# Mutating an antibody Fv against an NADP-dependent oxidoreductase domain-containing protein

The target is an NADP-dependent oxidoreductase domain-containing protein from leotiomyceta.

Target sequence, possibly a single domain: MPTIQGKEVGPIGLGLMGFTWRANPCSQEQAFETMRAALANGCNFWNGGEFYGPPEYNSLVLLERYFEKYPEDADKVLISIKGGINPKTYMSDASPENTRRSLDDSIAQLKGRKKLDLFEFGRRDQNVPMEETFKLIQEEYINTGKLGGISLSEVRAETIHEAVKYVKVEAVEVELSL

Starting Fv, numbered sequentially along each chain: VH: EVKLEESGGGLVQPGGSMKLSCAASGFDFSRYWMDWVRQSPEKGLEWVAEIDTKSFNYAIHYAESVKGRFTVSRDDSKSSVYLQMNSLRAEDTGIYYCSGGRSAYWGQGTLVTVSA VL: QVVLTQSPGIMSASPGEKVTITCSASSSVGAFYWFQQKPGTSPKLWIYSMIMLASGVPARFRGSGSGTSYSLTISRMEAEDAATYYCQQTTEKSTTFGGGTKLEIK

Predicted complex (target, then binder):
């Protein structure tokens, strides 16, 4: 079994977007039932997003409530949270200010019930020099224990090779299409 | 329960001054930029000003129609945002709302009437 | 600055009718929102992130659009949907609203 942050992970992850970011989401109770069932079947890598849902019910709110109800599961699950989006423009924004905002807000919404294991970047994170942003994350969040590492979403191999020069990359998410 | 409550509106003569307050509760006020938005029958909803968070150095932006006359400020320790309005004009008449939480939360509004 | 033009300004619809309200931007926009407002009340966030419904918004509502052209659609008009709808865009430095569309029930 492969490991991430010292935890074994199953071959299939759980995406959280559909629980909070749709016109008529399922009840929170149904979301929890699905999350518990996924974990019971070895699906312990959960992917969410800072803006997957409104401020009162997004992926981070859902996770905080889950781990409040099931604190014993916090050590079993790895979470990866997509961030680095400017909340005013909804475009990628890797500036130091927005990077800190995104990480601090994501960590704060979890209310200490679960450590933020991975912060996820997508394919639009090339607006600021990768070195500056990733060094900031490594120094201020990973080295201080606030964050486990980063993951990359829908990026090219050369982006991965460059990123590992500056920061611990723990996972890469790619979309497989046929 | 999220609550935003504006206060300080009233009747004022053209050229006068007025300060509006907005008290917030039920959400983490310091995490969000705050806006003032006004509404009149003639213009509908009109954004007035915004003030960002500490992480963005409390950056401030104004609508062109109020620049130089209005000043927005915030006090995170009191979960409050303020709008100092000077050199008021008849076209500043309207209901003034504060808004936060990335536009998810709105107060009930406070009426400002600028009339001779 | 980005100018938002809503169309139509006023319209009526019978219960069960499909309703479409449009909002055109003078240039590319940042985050895009729709608000519902009923007389005597504050605006309510209705659609955010261009297409996502706010909490508690009925599934008959749908947002769509990209670039400079956006729309709000009600698949089947209900009496409670009578309200004024505003579009909004936000950039790093400014926010602008459309002029509003008053939707009345026939």
């Amino acid at each position: 079994m492969p490991t991430i942050q010292g935890k074994e992970v199953g071959p299939i992850g759980l995406g959280l977007m559909g629980f909070t970011w749709r016109a008529n989401p399922c009840s929170q109770e149904q979301a929890f039932e699905t999350m518990r069932a996924a974990l019971a079947n070895g699906c312990n890598f959960w992917n969410g997003g800072e803006f997957y849902g409104p401020p009162e019910y997004n992926s981070l709110v859902l996770l905080e409530r889950y781990f409040e109800k099931y604190p014993e599961d916090a050590d079993k699950v790895l979470i990866s949270i997509k961030g680095g989006i400017n909340p005013k423009t909804y475009m990628s924004d890797a500036s130091p200010e927005n990077t800190r905002r995104s990480l601090d807000d994501s960590i704060a919404q979890l209310k200490g019930r679960k450590k933020l294991d991975l912060f996820e970047f997508g394919r639009r994170d090339q607006n600021v020099p990768m070195e500056e942003t990733f060094k900031l994350i490594q120094e201020e969040y990973i080295n201080t224990g606030k964050l486990g590492g980063i993951s990359l979403s829908e990026v090219r191999a050369e982006t991965i090779h460059e990123a590992v020069k500056y920061v611990k990359v723990e996972a890469v998410e790619v979309e497989l299409s046929l | 329960e999220v609550k935003l409550e504006e206060s300080g509106g009233g009747l004022v003569q053209p050229g006068g001054s007025m300060k509006l307050s907005c008290a917030a509760s039920g959400f983490d006020f310091s995490r969000y930029w705050m806006d003032w938005v006004r509404q009149s029958p003639e213009k509908g909803l009109e954004w007035v000003a915004e003030i960002d968070t500490k992480s963005f150095n409390y950056a401030i932006h104004y609508a062109e129609s109020v620049k130089g006359r209005f000043t927005v400020s915030r006090d995170d320790s009191k979960s409050s945002v303020y709008l100092q309005m000077n050199s008021l004009r008849a076209e500043d008449t309207g209901i003034y709302y504060c808004s936060g939480g990335r536009s998810a939360y709105w107060g009930q509004g406070t009426l400002v009437t600028v009339s001779a | 600055q980005v100018v938002l033009t809503q169309s139509p300004g006023i319209m009526s619809a019978s219960p069960g009718e499909k309703v479409t309200i449009t909002c055109s931007a003078s240039s590319s926009v940042g985050a895009f929102y729709w608000f519902q407002q009923k007389p005597g009340t504050s605006p309510k966030l209705w659609i955010y992130s261009m297409i996502m419904l706010a909490s508690g918004v009925p599934a008959r509502f749908r947002g769509s659009g990209s670039g400079t052209s956006y729309s709000l659609t009600i698949s089947r008009m209900e009496a409670e949907d009578a309200a004024t709808y505003y579009c909004q865009q936000t950039t790093e430095k400014s926010t602008t609203f459309g002029g509003g569309t008053k939707l009345e029930i026939k």

All structures and binding outcomes described here are computed predictions, and none has been measured.

## 1. Heavy R31Y/S55G

Predicted binding after heavy R31Y/S55G is weaker, so the starting Fv remains the working design. Heavy R31, in CDR-H1, forms a salt bridge with target D105 and lies against both D105 and Q109. Heavy S55, in CDR-H2, only grazes target E97.

The variant cannot be placed reliably on the target, so its contacts are unknown. Tyrosine lacks the positive charge that the salt bridge needs, a plausible cost, although glycine may also loosen CDR-H2.

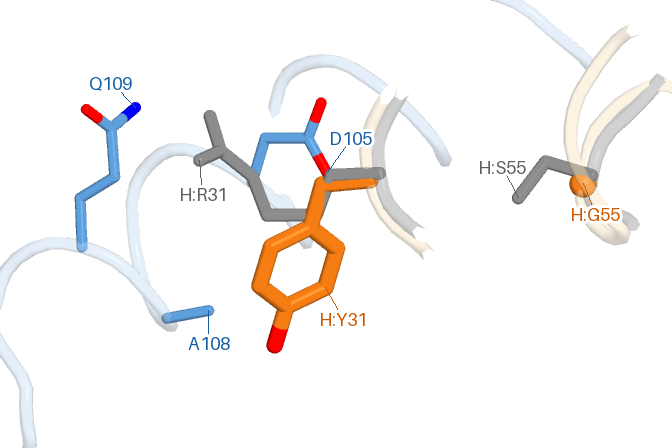
Heavy R31Y/S55G near target D105, A108 and Q109, with old side chains in gray, new ones in orange and target residues in blue. Each close-up shows one of several predicted models, with close polar atoms joined by dashes; some don't hold up in repeat predictions, and the text doesn't count them.

## 2. Heavy R31Q/A104V

With heavy R31Q/A104V, modelled affinity falls below that of the working design. No dependable binding arrangement emerges. Glutamine at heavy 31 can form hydrogen bonds but offers no charge to target D105. Heavy A104, in CDR-H3, rests on target P55, where a branched valine could be too bulky. Either mutation might be responsible.

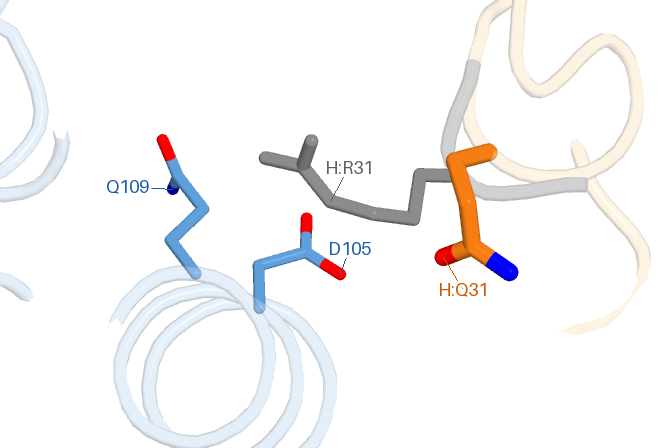
Heavy R31Q with target D105 and Q109.

## 3. Heavy F56V/light S49N

Heavy F56V/light S49N is predicted to be detrimental to binding. In the working design, heavy F56 lies across target helix residues E97, N98 and R101, while light S49, in CDR-L2, sits against target W21 and Y90.

The variant's position is uncertain. Valine would probably cover less of the helix than a phenyl ring does, and asparagine may fit poorly beside the target's aromatic rings.

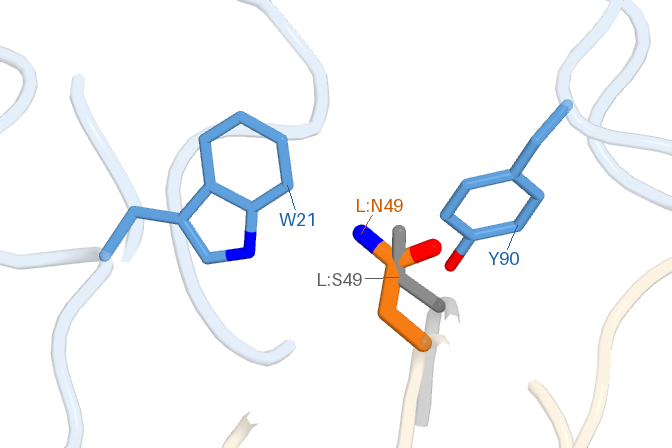
Light S49N with target W21 and Y90.

## 4. Heavy R31N/light G30N

Variant heavy R31N/light G30N shows a computed loss in affinity. Asparagine is short and neutral, so it cannot reproduce the salt bridge from heavy R31 to target D105. Light G30, in CDR-L1, only brushes target K88 and T89, but replacing a glycine can restrict the shapes a loop adopts. Without a trustworthy model of the complex, both explanations stay open.

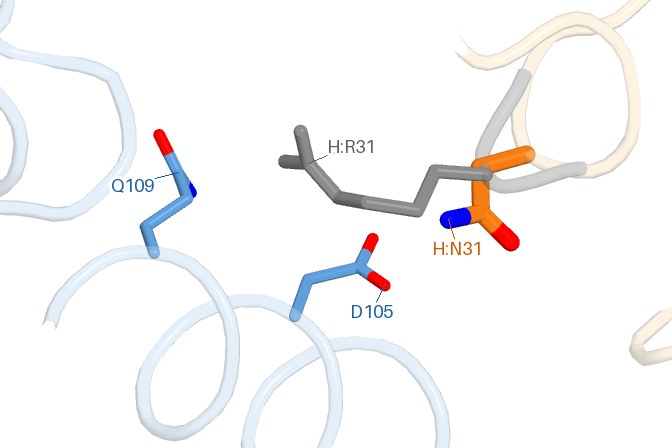
Heavy R31N beside target D105 and Q109.

## 5. Heavy W33Y/G101A

In the prediction, heavy W33Y/G101A appears to compromise binding. Heavy W33, in CDR-H1, presses against target P87 and K88, and heavy G101, in CDR-H3, just reaches target P55. Tyrosine keeps an aromatic face, though a smaller one, while alanine adds a methyl group where there was no side chain. The new contacts are unresolved, and this pair alone cannot show which mutation matters.

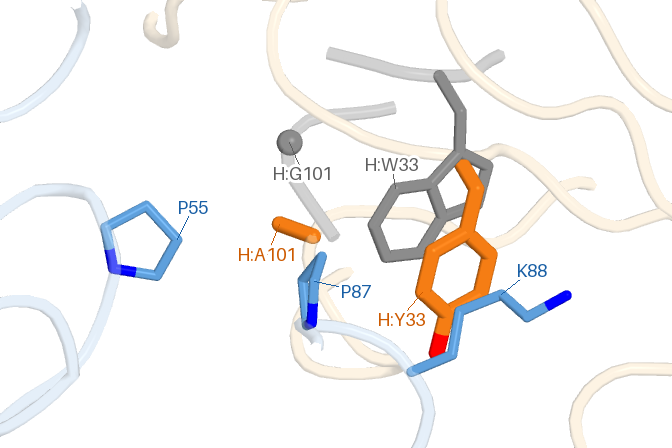
Heavy W33Y/G101A with target P55, P87 and K88.

## 6. Heavy W33D/E50Y

Carrying heavy W33D/E50Y, the Fv is expected to bind more weakly than the working design. Before the change, target K88 lies against heavy W33 and forms salt bridges with heavy E50 and D52. Aromatic surface and acidic groups together suit lysine's long hydrocarbon stem and charged tip. The variant removes the ring and one of those bridges, which may explain the loss, though it has no well-defined placement to confirm this.

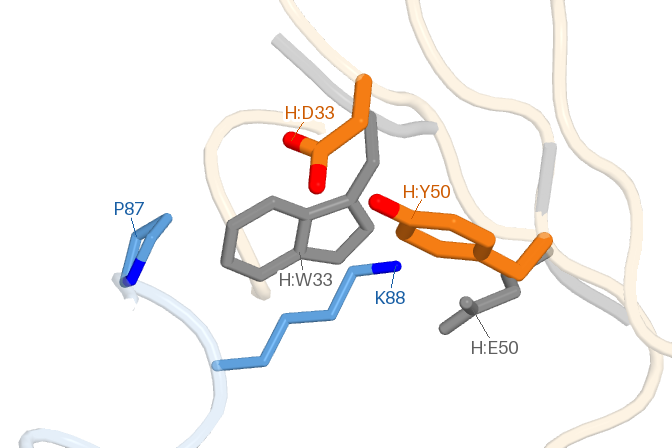
Heavy W33D/E50Y, laid onto the earlier design's pose, with target P87 and K88.

## 7. Heavy Y32F

Predicted binding after heavy Y32F is much stronger, and this variant becomes the working design. Both the old and new rings in CDR-H1 lie against target P55, while heavy A104 loses its contact with that proline.

Because the mutation comes alone, the gain belongs to the removal of one hydroxyl group. A wholly nonpolar ring may suit the surroundings of the proline better, but the contacts do not explain so large an effect.

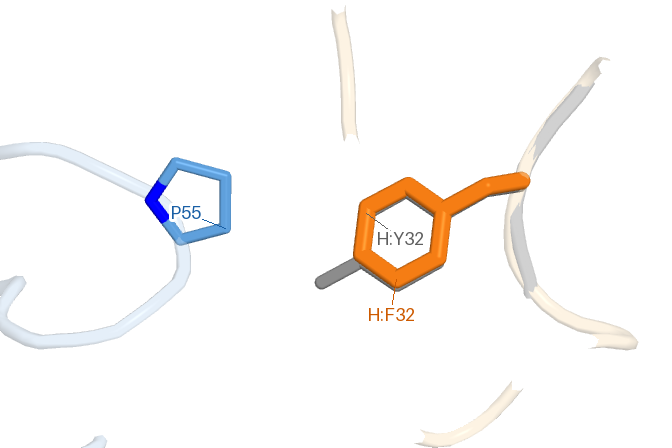
Heavy Y32F with target P55.

## 8. Heavy R31K/light Y33F

With heavy R31K/light Y33F, modelled affinity drops far below that of the working design. The variant has no reliable docking position. Lysine keeps the charge facing target D105 but lacks arginine's broad, flat hydrogen-bonding group. Light Y33, in CDR-L1, only skims target Y90, yet its hydroxyl could matter too. Even two conservative mutations can be costly together.

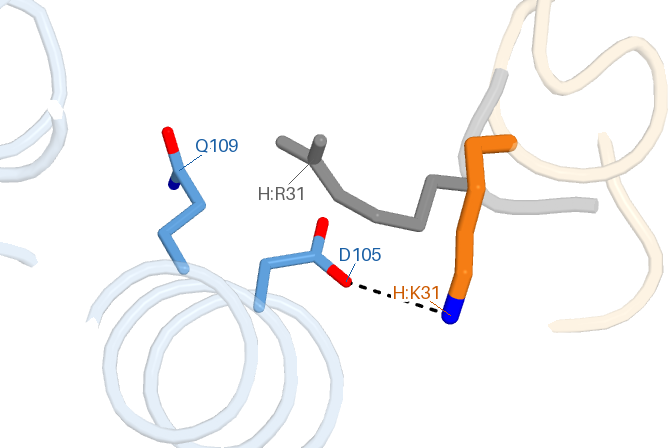
Heavy R31K near target D105 and Q109.

## 9. Heavy R31T/Y105F

Heavy R31T/Y105F is predicted to be highly detrimental to binding. Threonine gives up arginine's reach and its charge pairing with target D105. Heavy Y105, in CDR-H3, lightly touches target P55 and E56, and phenylalanine removes a potential hydrogen-bond donor near that glutamate. The variant's geometry is too uncertain to check either idea.

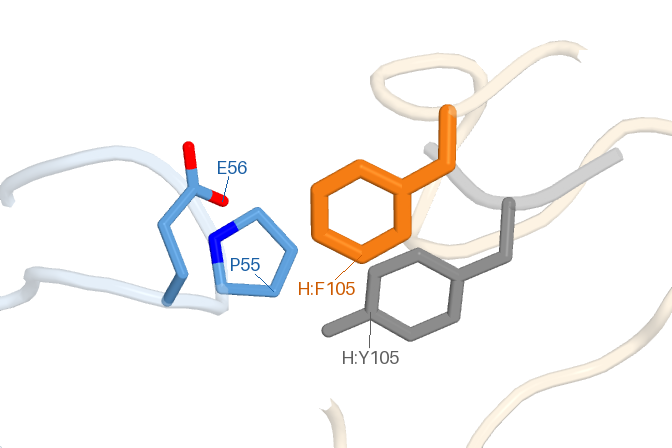
Heavy Y105F with target P55 and E56.

## 10. Light A31P/L53P

Variant light A31P/L53P shows essentially no change in computed affinity and is not carried forward. Light A31 touches target Y90 and makes a backbone-to-backbone hydrogen bond with target K88. Proline loses that bond but nestles against target K88, T89 and Y90. At light 53, in CDR-L2, proline keeps leucine's contact with target A23.

Elsewhere, light Y48 gains contact with target W21, and light T90 gains a hydrogen bond to the target K88 backbone. These additions may offset the lost bond.

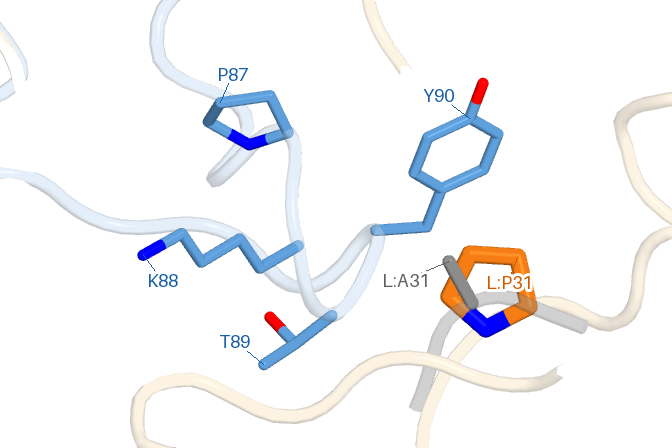
Light A31P with target P87, K88, T89 and Y90.

## 11. Heavy F32Y/light T90N

In the model, heavy F32Y/light T90N appears to compromise binding severely. Heavy 32 still meets target P55, and light 90, in CDR-L3, still meets target K88. Light A31 even gains packing and a backbone hydrogen bond with target T89, so the contacts do not account for the loss.

Heavy F32Y undoes the mutation isolated in variant 7, making the restored hydroxyl the leading suspect. Light T90N may also contribute.

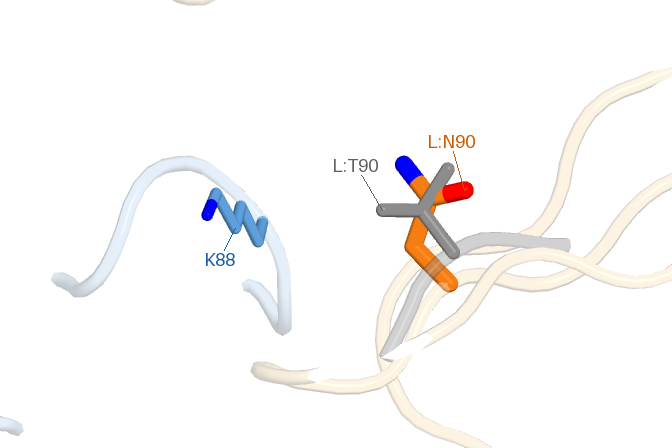
Light T90N beside target K88.

## 12. Heavy W33Y/light L53F

Carrying heavy W33Y/light L53F, the Fv is expected to bind more strongly, and both mutations enter the working design. Heavy Y33 keeps the contacts with target P87 and K88, and light F53 keeps the one with target A23.

The surroundings shift more. Light A31 gains packing and a backbone hydrogen bond with target T89, light I51 reaches target W21, and heavy R102 no longer sits near the like-charged target R101. These changes may outweigh the loss of a hydrogen bond from light S49 to target Y90 and of contact between light M52 and target R22.

Neither mutation can take sole credit. Heavy W33Y also appears in the unsuccessful variant 5, so the partner mutation or the background seems to matter.

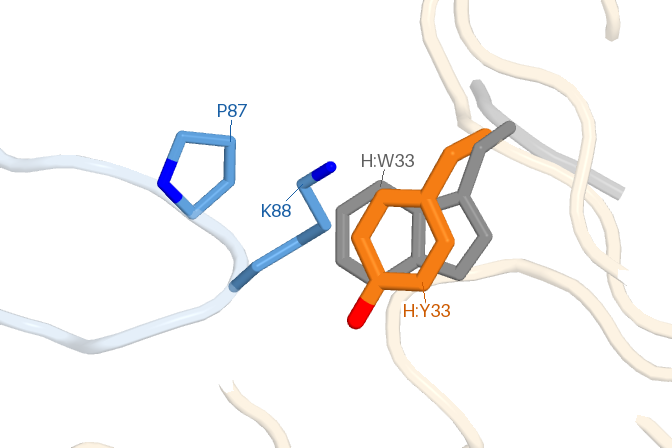
Heavy W33Y with target P87 and K88.

## 13. Heavy G101L/light A31T

Predicted binding after heavy G101L/light A31T is much weaker. Leucine at heavy 101 presses on target P55, which glycine hardly reaches. Light T31, like the alanine before it, touches target T89 and Y90 and hydrogen-bonds to the T89 backbone. Light I51 loses contact with target W21.

These modest changes do not readily explain the drop. One possibility is that CDR-H3 needs glycine's small size or backbone freedom.

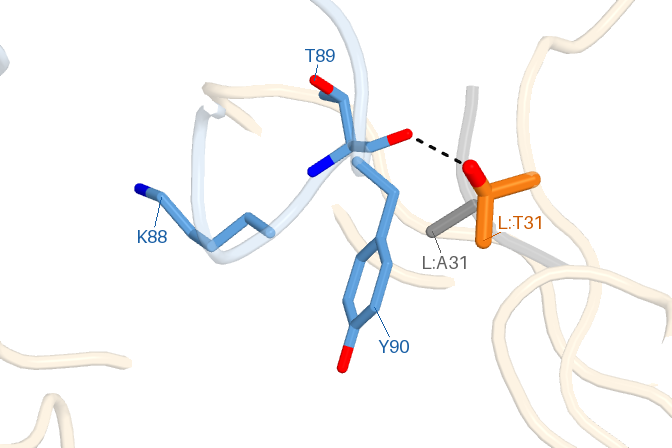
Light A31T with target K88, T89 and Y90.

## 14. Heavy F32D/D52P

With heavy F32D/D52P, modelled affinity is greatly diminished. The complex has no settled arrangement, but chemistry suggests a cost at both sites. Aspartate at heavy 32 puts a charge where a nonpolar ring meets target P55. Proline at heavy 52 removes a salt bridge to target K88 and may distort CDR-H2.

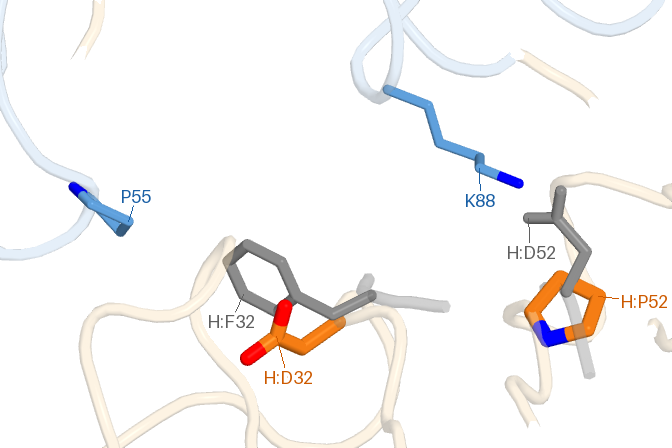
Heavy F32D/D52P with target P55 and K88.

## 15. Light V29D/A31T

Light V29D/A31T is predicted to benefit binding, and the pair joins the working design. Light 29 makes no lasting target contact as either valine or aspartate. Light T31 keeps the packing on target T89 and the hydrogen bond to its backbone, but leaves target Y90. Light Y33 gains a hydrogen bond to the target K88 backbone, while light I51 and T90 lose their packing on target W21 and K88, respectively.

The pair may reshape CDR-L1 to follow the target backbone more closely. Since light A31T is compatible with a gain here, heavy G101L becomes the likelier cause of the loss in variant 13.

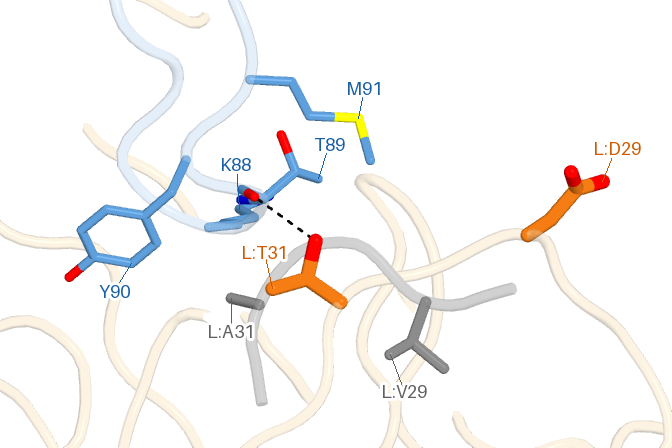
Light V29D/A31T with target K88, T89, Y90 and M91.

## 16. Heavy G101I

In the prediction, heavy G101I appears to weaken binding, so it is not kept. Isoleucine makes fuller contact with target P55 than glycine does, but heavy Y105 loses a hydrogen bond to target E56.

This variant isolates heavy 101 and agrees with the paired alanine and leucine variants. A side chain here probably disturbs CDR-H3 at a cost that extra packing does not repay.

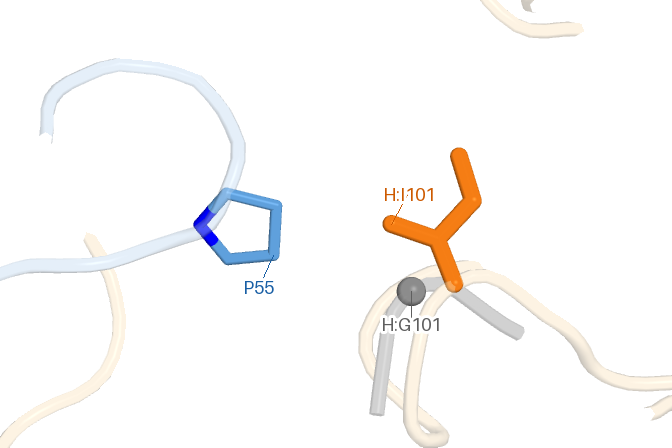
Heavy G101I beside target P55.

## The final design

The best design is variant 15, which carries heavy Y32F/W33Y and light V29D/A31T/L53F. It is predicted to bind far better than the starting Fv, and its interface is modelled with confidence.

Final sequence: VH: EVKLEESGGGLVQPGGSMKLSCAASGFDFSRFYMDWVRQSPEKGLEWVAEIDTKSFNYAIHYAESVKGRFTVSRDDSKSSVYLQMNSLRAEDTGIYYCSGGRSAYWGQGTLVTVSA VL: QVVLTQSPGIMSASPGEKVTITCSASSSDGTFYWFQQKPGTSPKLWIYSMIMFASGVPARFRGSGSGTSYSLTISRMEAEDAATYYCQQTTEKSTTFGGGTKLEIK

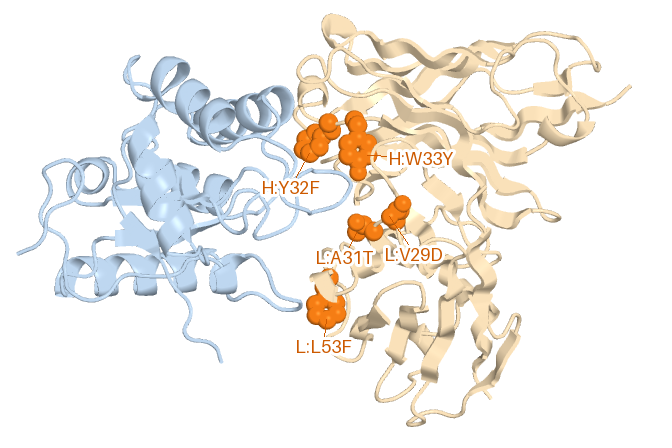
The whole final complex, with the target in pale blue, the Fv in pale orange and side chains that differ from the start as orange spheres.

## What this target wants from a binder

The predictions favor a binder that holds the target loop from N86 to Y90 with both chains. An aromatic residue at heavy 33 covers target P87 and K88, while acidic heavy E50 and D52 pair with the lysine. Light T31 and Y33 hydrogen-bond to the loop's backbone, light E92 to target N86, and heavy R102 to target Y90.

At target P55, they favor phenylalanine over tyrosine at heavy 32, along with glycine at heavy 101. These are the best-supported preferences, because single mutations test them. Nearby, heavy Y105 supplies a hydrogen bond to target E56.

Along the target's helical surface, they favor keeping arginine at heavy 31 for target D105 and a broad ring at heavy 56 for target E97, N98 and R101. A small serine at light 49 remains beside target Y90. This evidence is less direct: every variant that replaces one of these residues fares worse, but each also carries a second mutation.

The predictions argue against adding polarity at heavy 32, adding bulk at heavy 101 and, more tentatively, removing the charged partners of target K88 and D105.